Editing an antibody Fv against Helicobacter acylphosphatase

The target is Helicobacter acylphosphatase: MKKRCEFLIFGKVQGVGFRRFVKYRVDKLNEESKVLSGNVCNLSDGSVRVIAQGEEEALEKLCKILEIGPIKSEVERIQSREIDIDESLNDFEILR

The starting Fv, with heavy (HC) and light (LC) chains each numbered sequentially, is: VH: EVQLVQSGAEVKKPGSSVKVSCKASGGTFSSFDISWVRQAPGQGLEWMGGILIRYGITNYAQKFQGRVTITADESTSTAYMELSSLRSEDTAVYYCARFGGRRASGNLGSWGQGTLVTVSS VL: NFMLTQPHSVSESPGKTVTISCTRSSGSIEWGFIYWYQQRPGSAPTTVIYRDDQRASGVPDRFSGSIDSSSNSASLTISGLKTEDEADYYCQSVNHIRIELVFGGGTKLTVL

Here is the predicted structure of the unmutated complex.
Amino acid sequence: MKKRCEFLIFGKVQGVGFRRFVKYRVDKLNEESKVLSGNVCNLSDGSVRVIAQGEEEALEKLCKILEIGPIKSEVERIQSREIDIDESLNDFEILR
Amino acid sequence: EVQLVQSGAEVKKPGSSVKVSCKASGGTFSSFDISWVRQAPGQGLEWMGGILIRYGITNYAQKFQGRVTITADESTSTAYMELSSLRSEDTAVYYCARFGGRRASGNLGSWGQGTLVTVSS
Amino acid sequence: NFMLTQPHSVSESPGKTVTISCTRSSGSIEWGFIYWYQQRPGSAPTTVIYRDDQRASGVPDRFSGSIDSSSNSASLTISGLKTEDEADYYCQSVNHIRIELVFGGGTKLTVL
């Protein structure tokens, strides 16, 4: 069953390559078949937002990736909530 | 080194509320992510909720939603947990704990000494 | 939400090896890191293992953690048991979607 989640990542997470890290790791998960769609962006409060849609297994793998983060980052907390499914886009992109 | 010191034991009547304090020393309090975990006599650890202080973001375990309120006062470097509508089943030791480490999430690295709350008629 | 199931108690003789299991009820054990805590009577818990298999500072190398995906479980292994290892042990993971910390039920280790 597909779900769509909003993840808010707090800590030392901007200016450390976080968005590129997420894009790279999602692309790796999507190598054999598309398992995740959505986007990643910086928010003005200093957090990173990831919108991700996929099966529970793919979302849980993504959460573990987000918890680790890139080497220069320090992830303090990840907030999440389920949001309505959006079938209109099938890619995972970095947003400005 | 972060140290967490909690308020003293309390005896409460059913239907009342309790507010336990957790004073931090060391580190930068505003960056702390503080959880509250309780342990009934002879029982296991049970997560109640937590607060990411810098952003004022709270999360509560579904079991306690509506009865627990977690707050922080940066001027005194103190976190608080208030549990309302107390029942005898709420008799437990209540711990505050801080997520530790730079890459830690889910790792409770510093713990307070615990506060015994006894609920009896 | 998932549960983490541990044996209620385990016992073993000094010098021997014991393994404490931690089985996840739904979803995969690999979806989150597993943490292990030791709690001696009258004391707050202390971290023994973090992120599945990393020893916390000051923890002897006879303590180790592992993941077995086929049984959907994590294990804490203590070799060369000493009487000072007698304590309660808890595993813990995180449900990232629900934003909840989940503890196992705890295991009382007796060294006899």

All structures and binding effects here are computational predictions, not experimental measurements.

What does LC G32→D/I97→Q do to the starting design, our first template? The pair is predicted to be strongly deleterious. LC G32 grazes target K64, while LC I97 rests against target F7 and hydrogen-bonds through its backbone to target S80. The variant cannot be placed reliably, so its contacts are unknown. Losing either glycine's compactness or isoleucine's hydrophobic surface could be responsible.

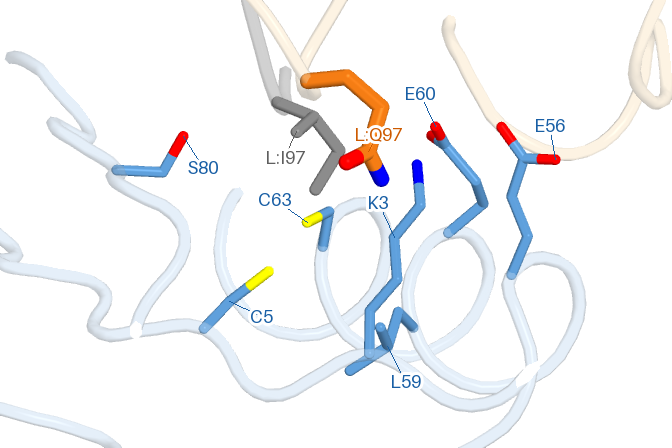
LC I97→Q overlaid on the template's pose near target L59, E60, C63 and S80, with the old side chain gray, the new one orange and target residues blue. These views use one predicted model apiece and draw its polar contacts as dashes; a bond that most other predictions lack is treated as absent in the text.

How does HC L52→N with LC G32→E fare? By the model, this variant is far less likely to bind. HC L52 lies against target F10 and R77, a contact that polar asparagine may make poorly. Again there is no dependable pose. Both variants so far put an acid at LC 32, which casts suspicion on that change without isolating it.

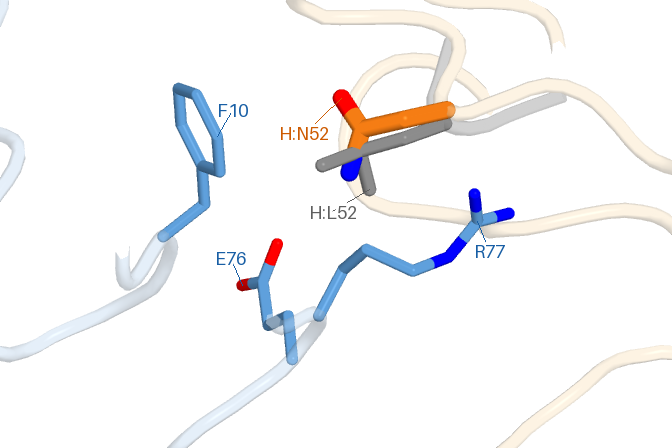
HC L52→N overlaid on the template's pose, with target F10, E76 and R77.

What about HC R102→K with LC F33→L/D52→N? The combination is predicted to be beneficial and becomes the template. LC L33 covers target K64, E67 and I68 as phenylalanine did, LC N52 gives up a salt bridge to target K64, and HC 102 stays marginal near target E74. Elsewhere, LC Y35 gains a hydrogen bond to target E67, perhaps because the smaller leucine leaves room, and some packing is rearranged. No single edit can take the credit.

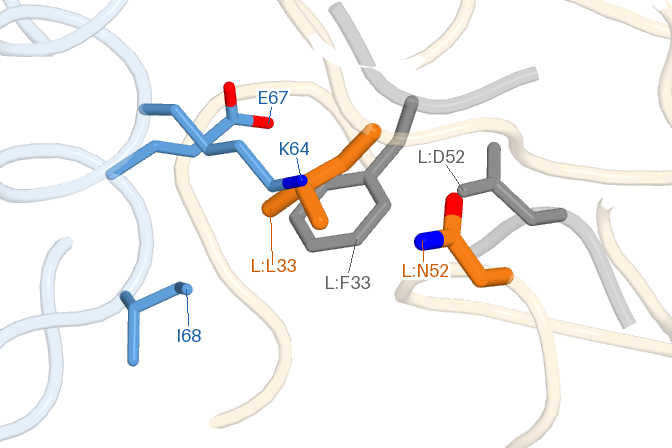
LC F33→L/D52→N with target K64, E67 and I68.

Does LC I99→N change the prediction? Yes, the model makes binding more likely, and the edit is carried forward. Isoleucine simply leans on target S80, whereas asparagine hydrogen-bonds to both its backbone and its side chain. A small amide appears to suit this polar spot, even though HC N59 loses its hydrogen bond to target R77.

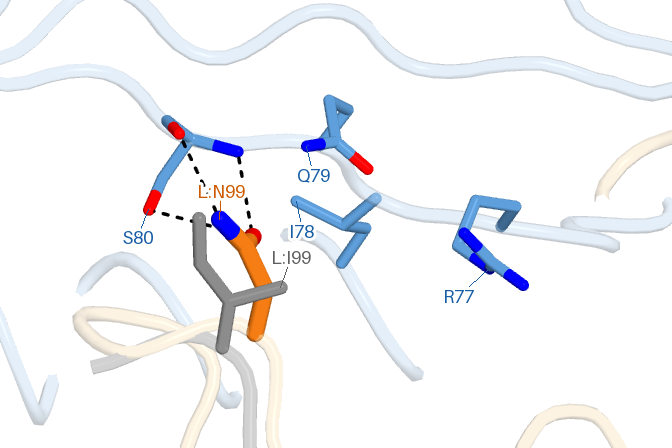
LC I99→N beside target R77, I78, Q79 and S80.

What follows from LC W31→F/R98→K/N99→Y? A strongly deleterious effect is predicted. The ring at LC 31 shifts from target E56, E57 and E60 to E57, E60 and K61, and LC 98 only brushes target S80 either way. LC Y99 abandons the hydrogen bonds to target S80 and lies against target R77. That loss is a plausible cause, although the edits are not separated here.

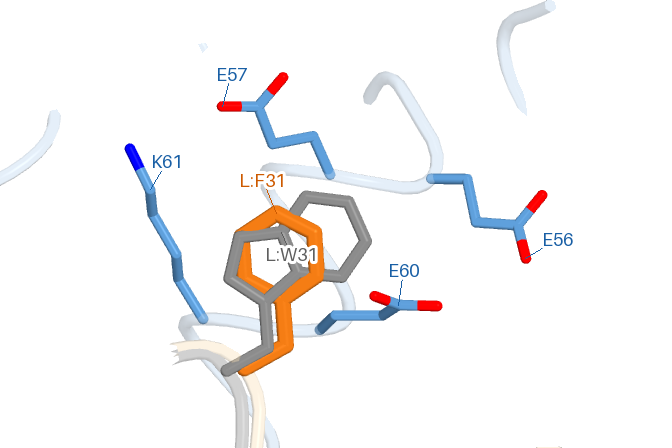
LC W31→F with target E56, E57, E60 and K61.

What happens with the reversion LC N52→D? It is predicted to be neutral, so the template keeps asparagine, which has no lasting target contact. Aspartate restores the salt bridge to target K64, but LC E30 loses its own bridge to that lysine. One acid seems merely to replace the other.

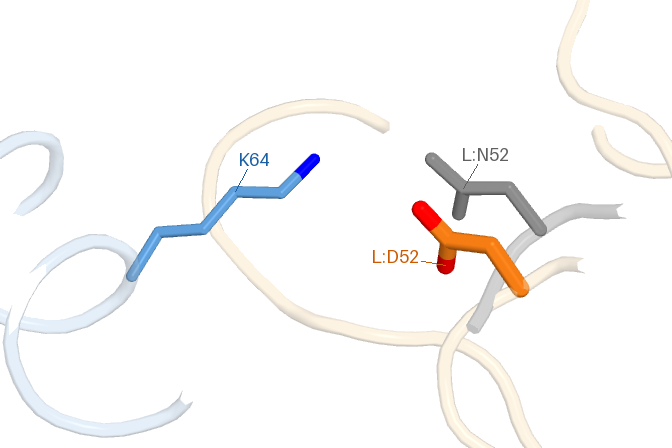
LC N52→D with target K64.

How does HC N59→F with LC I97→T compare? The model finds it less likely to bind. HC 59 trades a hydrogen bond to target Q79 for packing against target R77 and Q79. LC 97 loses its contacts with target F7 and C63 and its backbone hydrogen bond to target S80, and now only skims the surface. Threonine may be too short and polar here, but either edit could carry the cost.

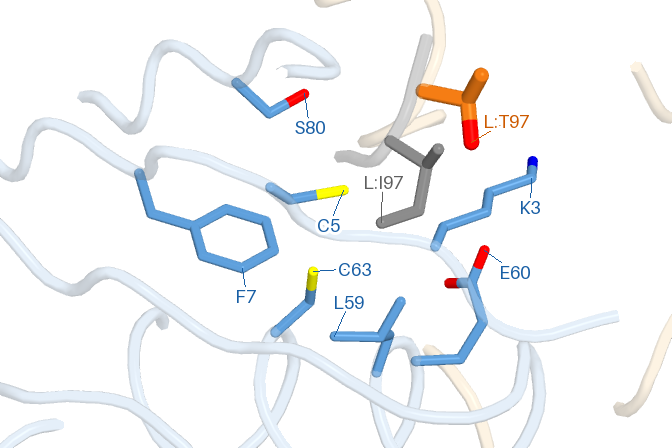
LC I97→T near target F7, L59, E60, C63 and S80.

What is the effect of HC D33→E/L52→Q? It is predicted to be deleterious. HC E33 retains the salt bridge to target R77, and HC Q52 stays against target F10 and R77 while adding a hydrogen bond to target Q79. These contacts do not explain the decline. Holding longer, more flexible side chains in place may cost more than the new bond returns.

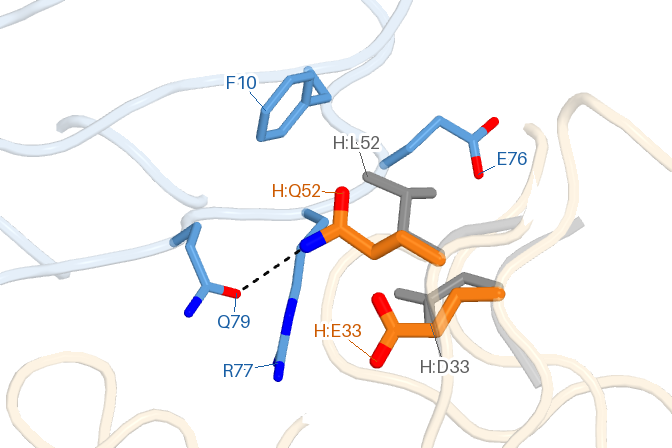
HC D33→E/L52→Q with target F10, E76, R77 and Q79.

And HC F99→E/K102→R? Binding becomes less likely, by the model. HC F99 has no persistent target contact, whereas glutamate forms a salt bridge with target R77; HC 102 still only grazes target E74. Meanwhile, packing is lost between HC L52 and target F10 and between HC S105 and target V75, as is the bridge from LC E30 to target K64. These losses may outweigh the new charge pair.

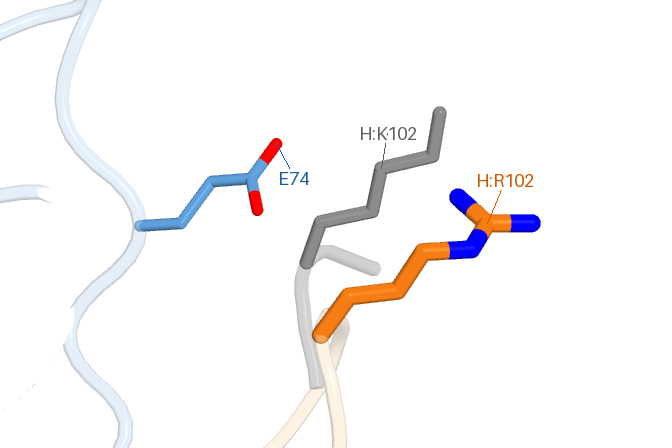
HC K102→R with target E74.

Where does HC F32→L/F99→Y lead? The pair is predicted to be beneficial, and both edits enter the template. HC Y99 settles against target R77, while HC 32 has no steady contact before or after. LC I97 gains packing with target L59 and E60, although some hydrogen bonding to target S80 is lost. Aromatic rings pair well with arginine, making tyrosine a plausible contributor, but it is not tested alone.

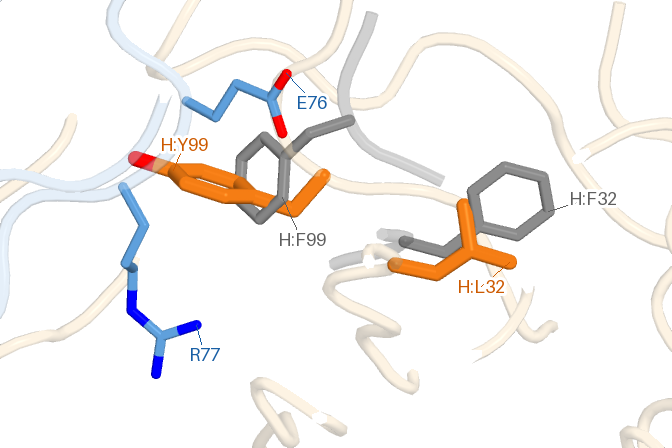
HC F32→L/F99→Y with target E76 and R77.

Does HC G100→A matter? Yes, it is predicted to be deleterious. Glycine lightly touches target E76, and alanine makes no stable contact. So small a difference explains little; the loop may need a backbone shape that glycine adopts more easily.

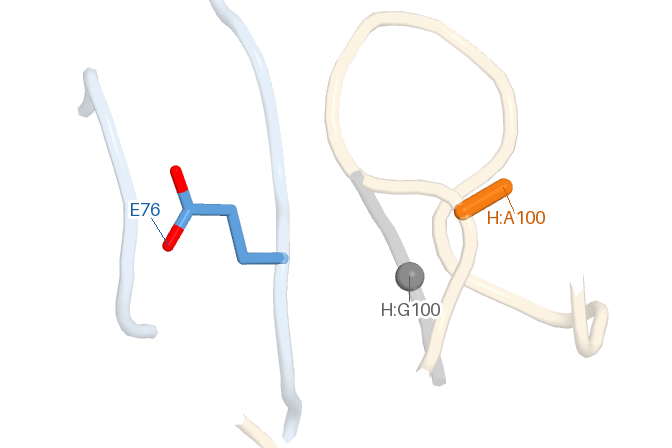
HC G100→A with target E76.

What of HC G100→K/A104→I? By the model, this variant is less likely to bind. The glancing contact with target E76 goes, and neither new side chain engages the target. Hydrogen bonds to target S80 return, but LC L33 loses target I68 and LC I97 loses target L59 and E60. The result fits a preference for glycine at HC 100, though isoleucine may also contribute.

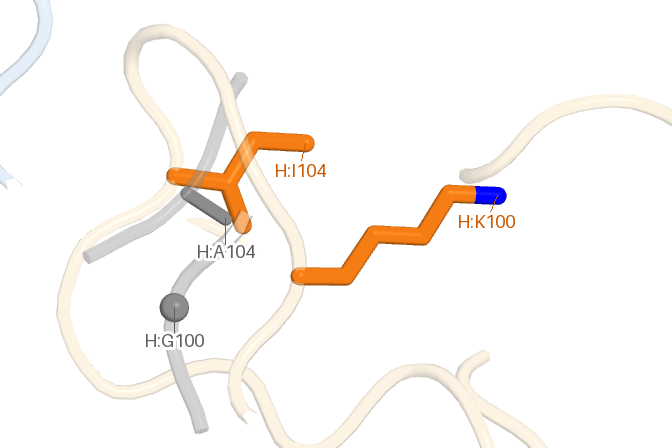
HC G100→K/A104→I, with the template overlaid on the variant's pose and no target residue near enough to draw.

How does HC G101→S turn out? The prediction is deleterious. Glycine brushes target E76, while serine finds no steady partner, and LC H96 regains a backbone hydrogen bond to target S80. The contacts offer no clear cause, so loop geometry is again a possibility.

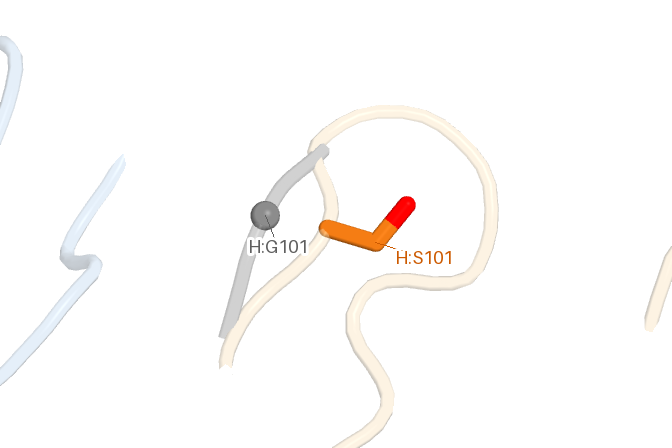
HC G101→S, with no target residue near enough to draw.

What does LC E30→F/W31→F bring? The predicted effect is neutral, and the template stands. LC 30 loses its salt bridge to target K64 but keeps its backbone hydrogen bond there. LC F31 exchanges target E56 for K61, and LC R24 gains a possibly compensating bridge to target E60. This suggests that LC W31→F was not the main problem in its earlier combination.

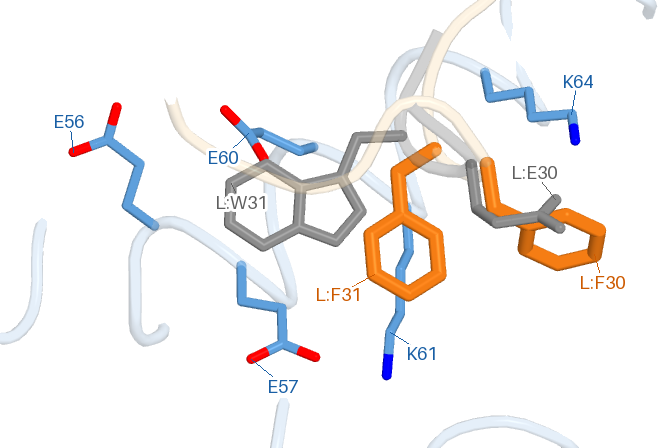
LC E30→F/W31→F with target E56, E57, E60, K61 and K64.

What comes of HC Y55→F? The model finds binding about equally likely, and tyrosine stays. Both rings lie against target F10 and D45. Removing the hydroxyl loses a hydrogen bond to the backbone of target D45, which therefore seems to add little.

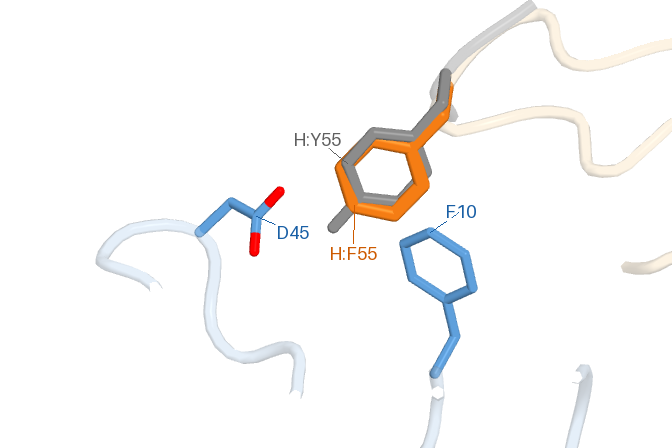
HC Y55→F with target F10 and D45.

How does LC N99→Y do on its own? It is predicted to be strongly deleterious. Asparagine sits against target S80 and hydrogen-bonds to its backbone; tyrosine instead packs and hydrogen-bonds with target R77. New contacts appear elsewhere, but LC I97 loses target L59. The large ring probably fits poorly beside target S80, and this edit could account for the earlier decline with LC W31→F/R98→K/N99→Y.

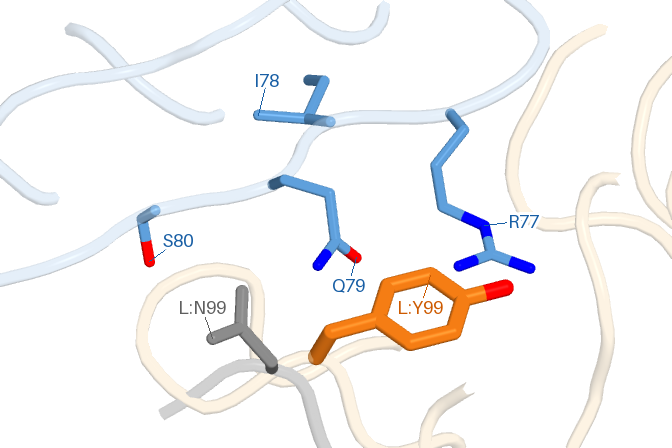
LC N99→Y beside target R77, I78, Q79 and S80.

The best design carries HC F32→L/F99→Y/R102→K and LC F33→L/D52→N/I99→N, and by the model it is far more likely to bind than the start, with a confidently predicted interface: VH: EVQLVQSGAEVKKPGSSVKVSCKASGGTFSSLDISWVRQAPGQGLEWMGGILIRYGITNYAQKFQGRVTITADESTSTAYMELSSLRSEDTAVYYCARYGGKRASGNLGSWGQGTLVTVSS VL: NFMLTQPHSVSESPGKTVTISCTRSSGSIEWGLIYWYQQRPGSAPTTVIYRNDQRASGVPDRFSGSIDSSSNSASLTISGLKTEDEADYYCQSVNHIRNELVFGGGTKLTVL

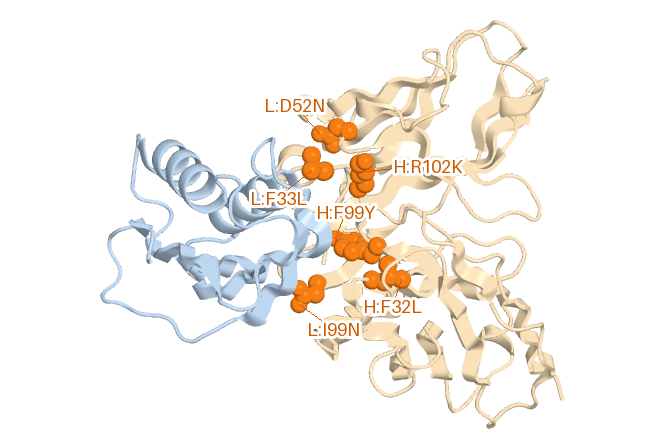
The whole final complex, with the target pale blue, the binder pale orange and side chains that differ from the start as orange spheres.

On the target's strands, the predictions favor surrounding R77 with a short acid at HC 33, leucine at HC 52 and tyrosine at HC 99, though these preferences come from combined edits. Either tyrosine or phenylalanine at HC 55 covers target F10. The clearest preference is for asparagine at LC 99, bonded to the backbone of target S80. Nearby, hydrophobic isoleucine at LC 97 appears to suit target F7 and L59.

Along the target's helix, the favored design places an aromatic ring at LC 31 against target E57 and E60, leucine at LC 33 against target K64, E67 and I68, and LC Y35 and H96 as hydrogen-bond partners for target E67. The predictions argue against tyrosine at LC 99 and against replacing HC G100 or G101, and more tentatively against acids at LC 32 or polar residues at HC 52 and LC 97. An added salt bridge or hydrogen bond is no assurance of better predicted binding, especially when other contacts are lost in exchange.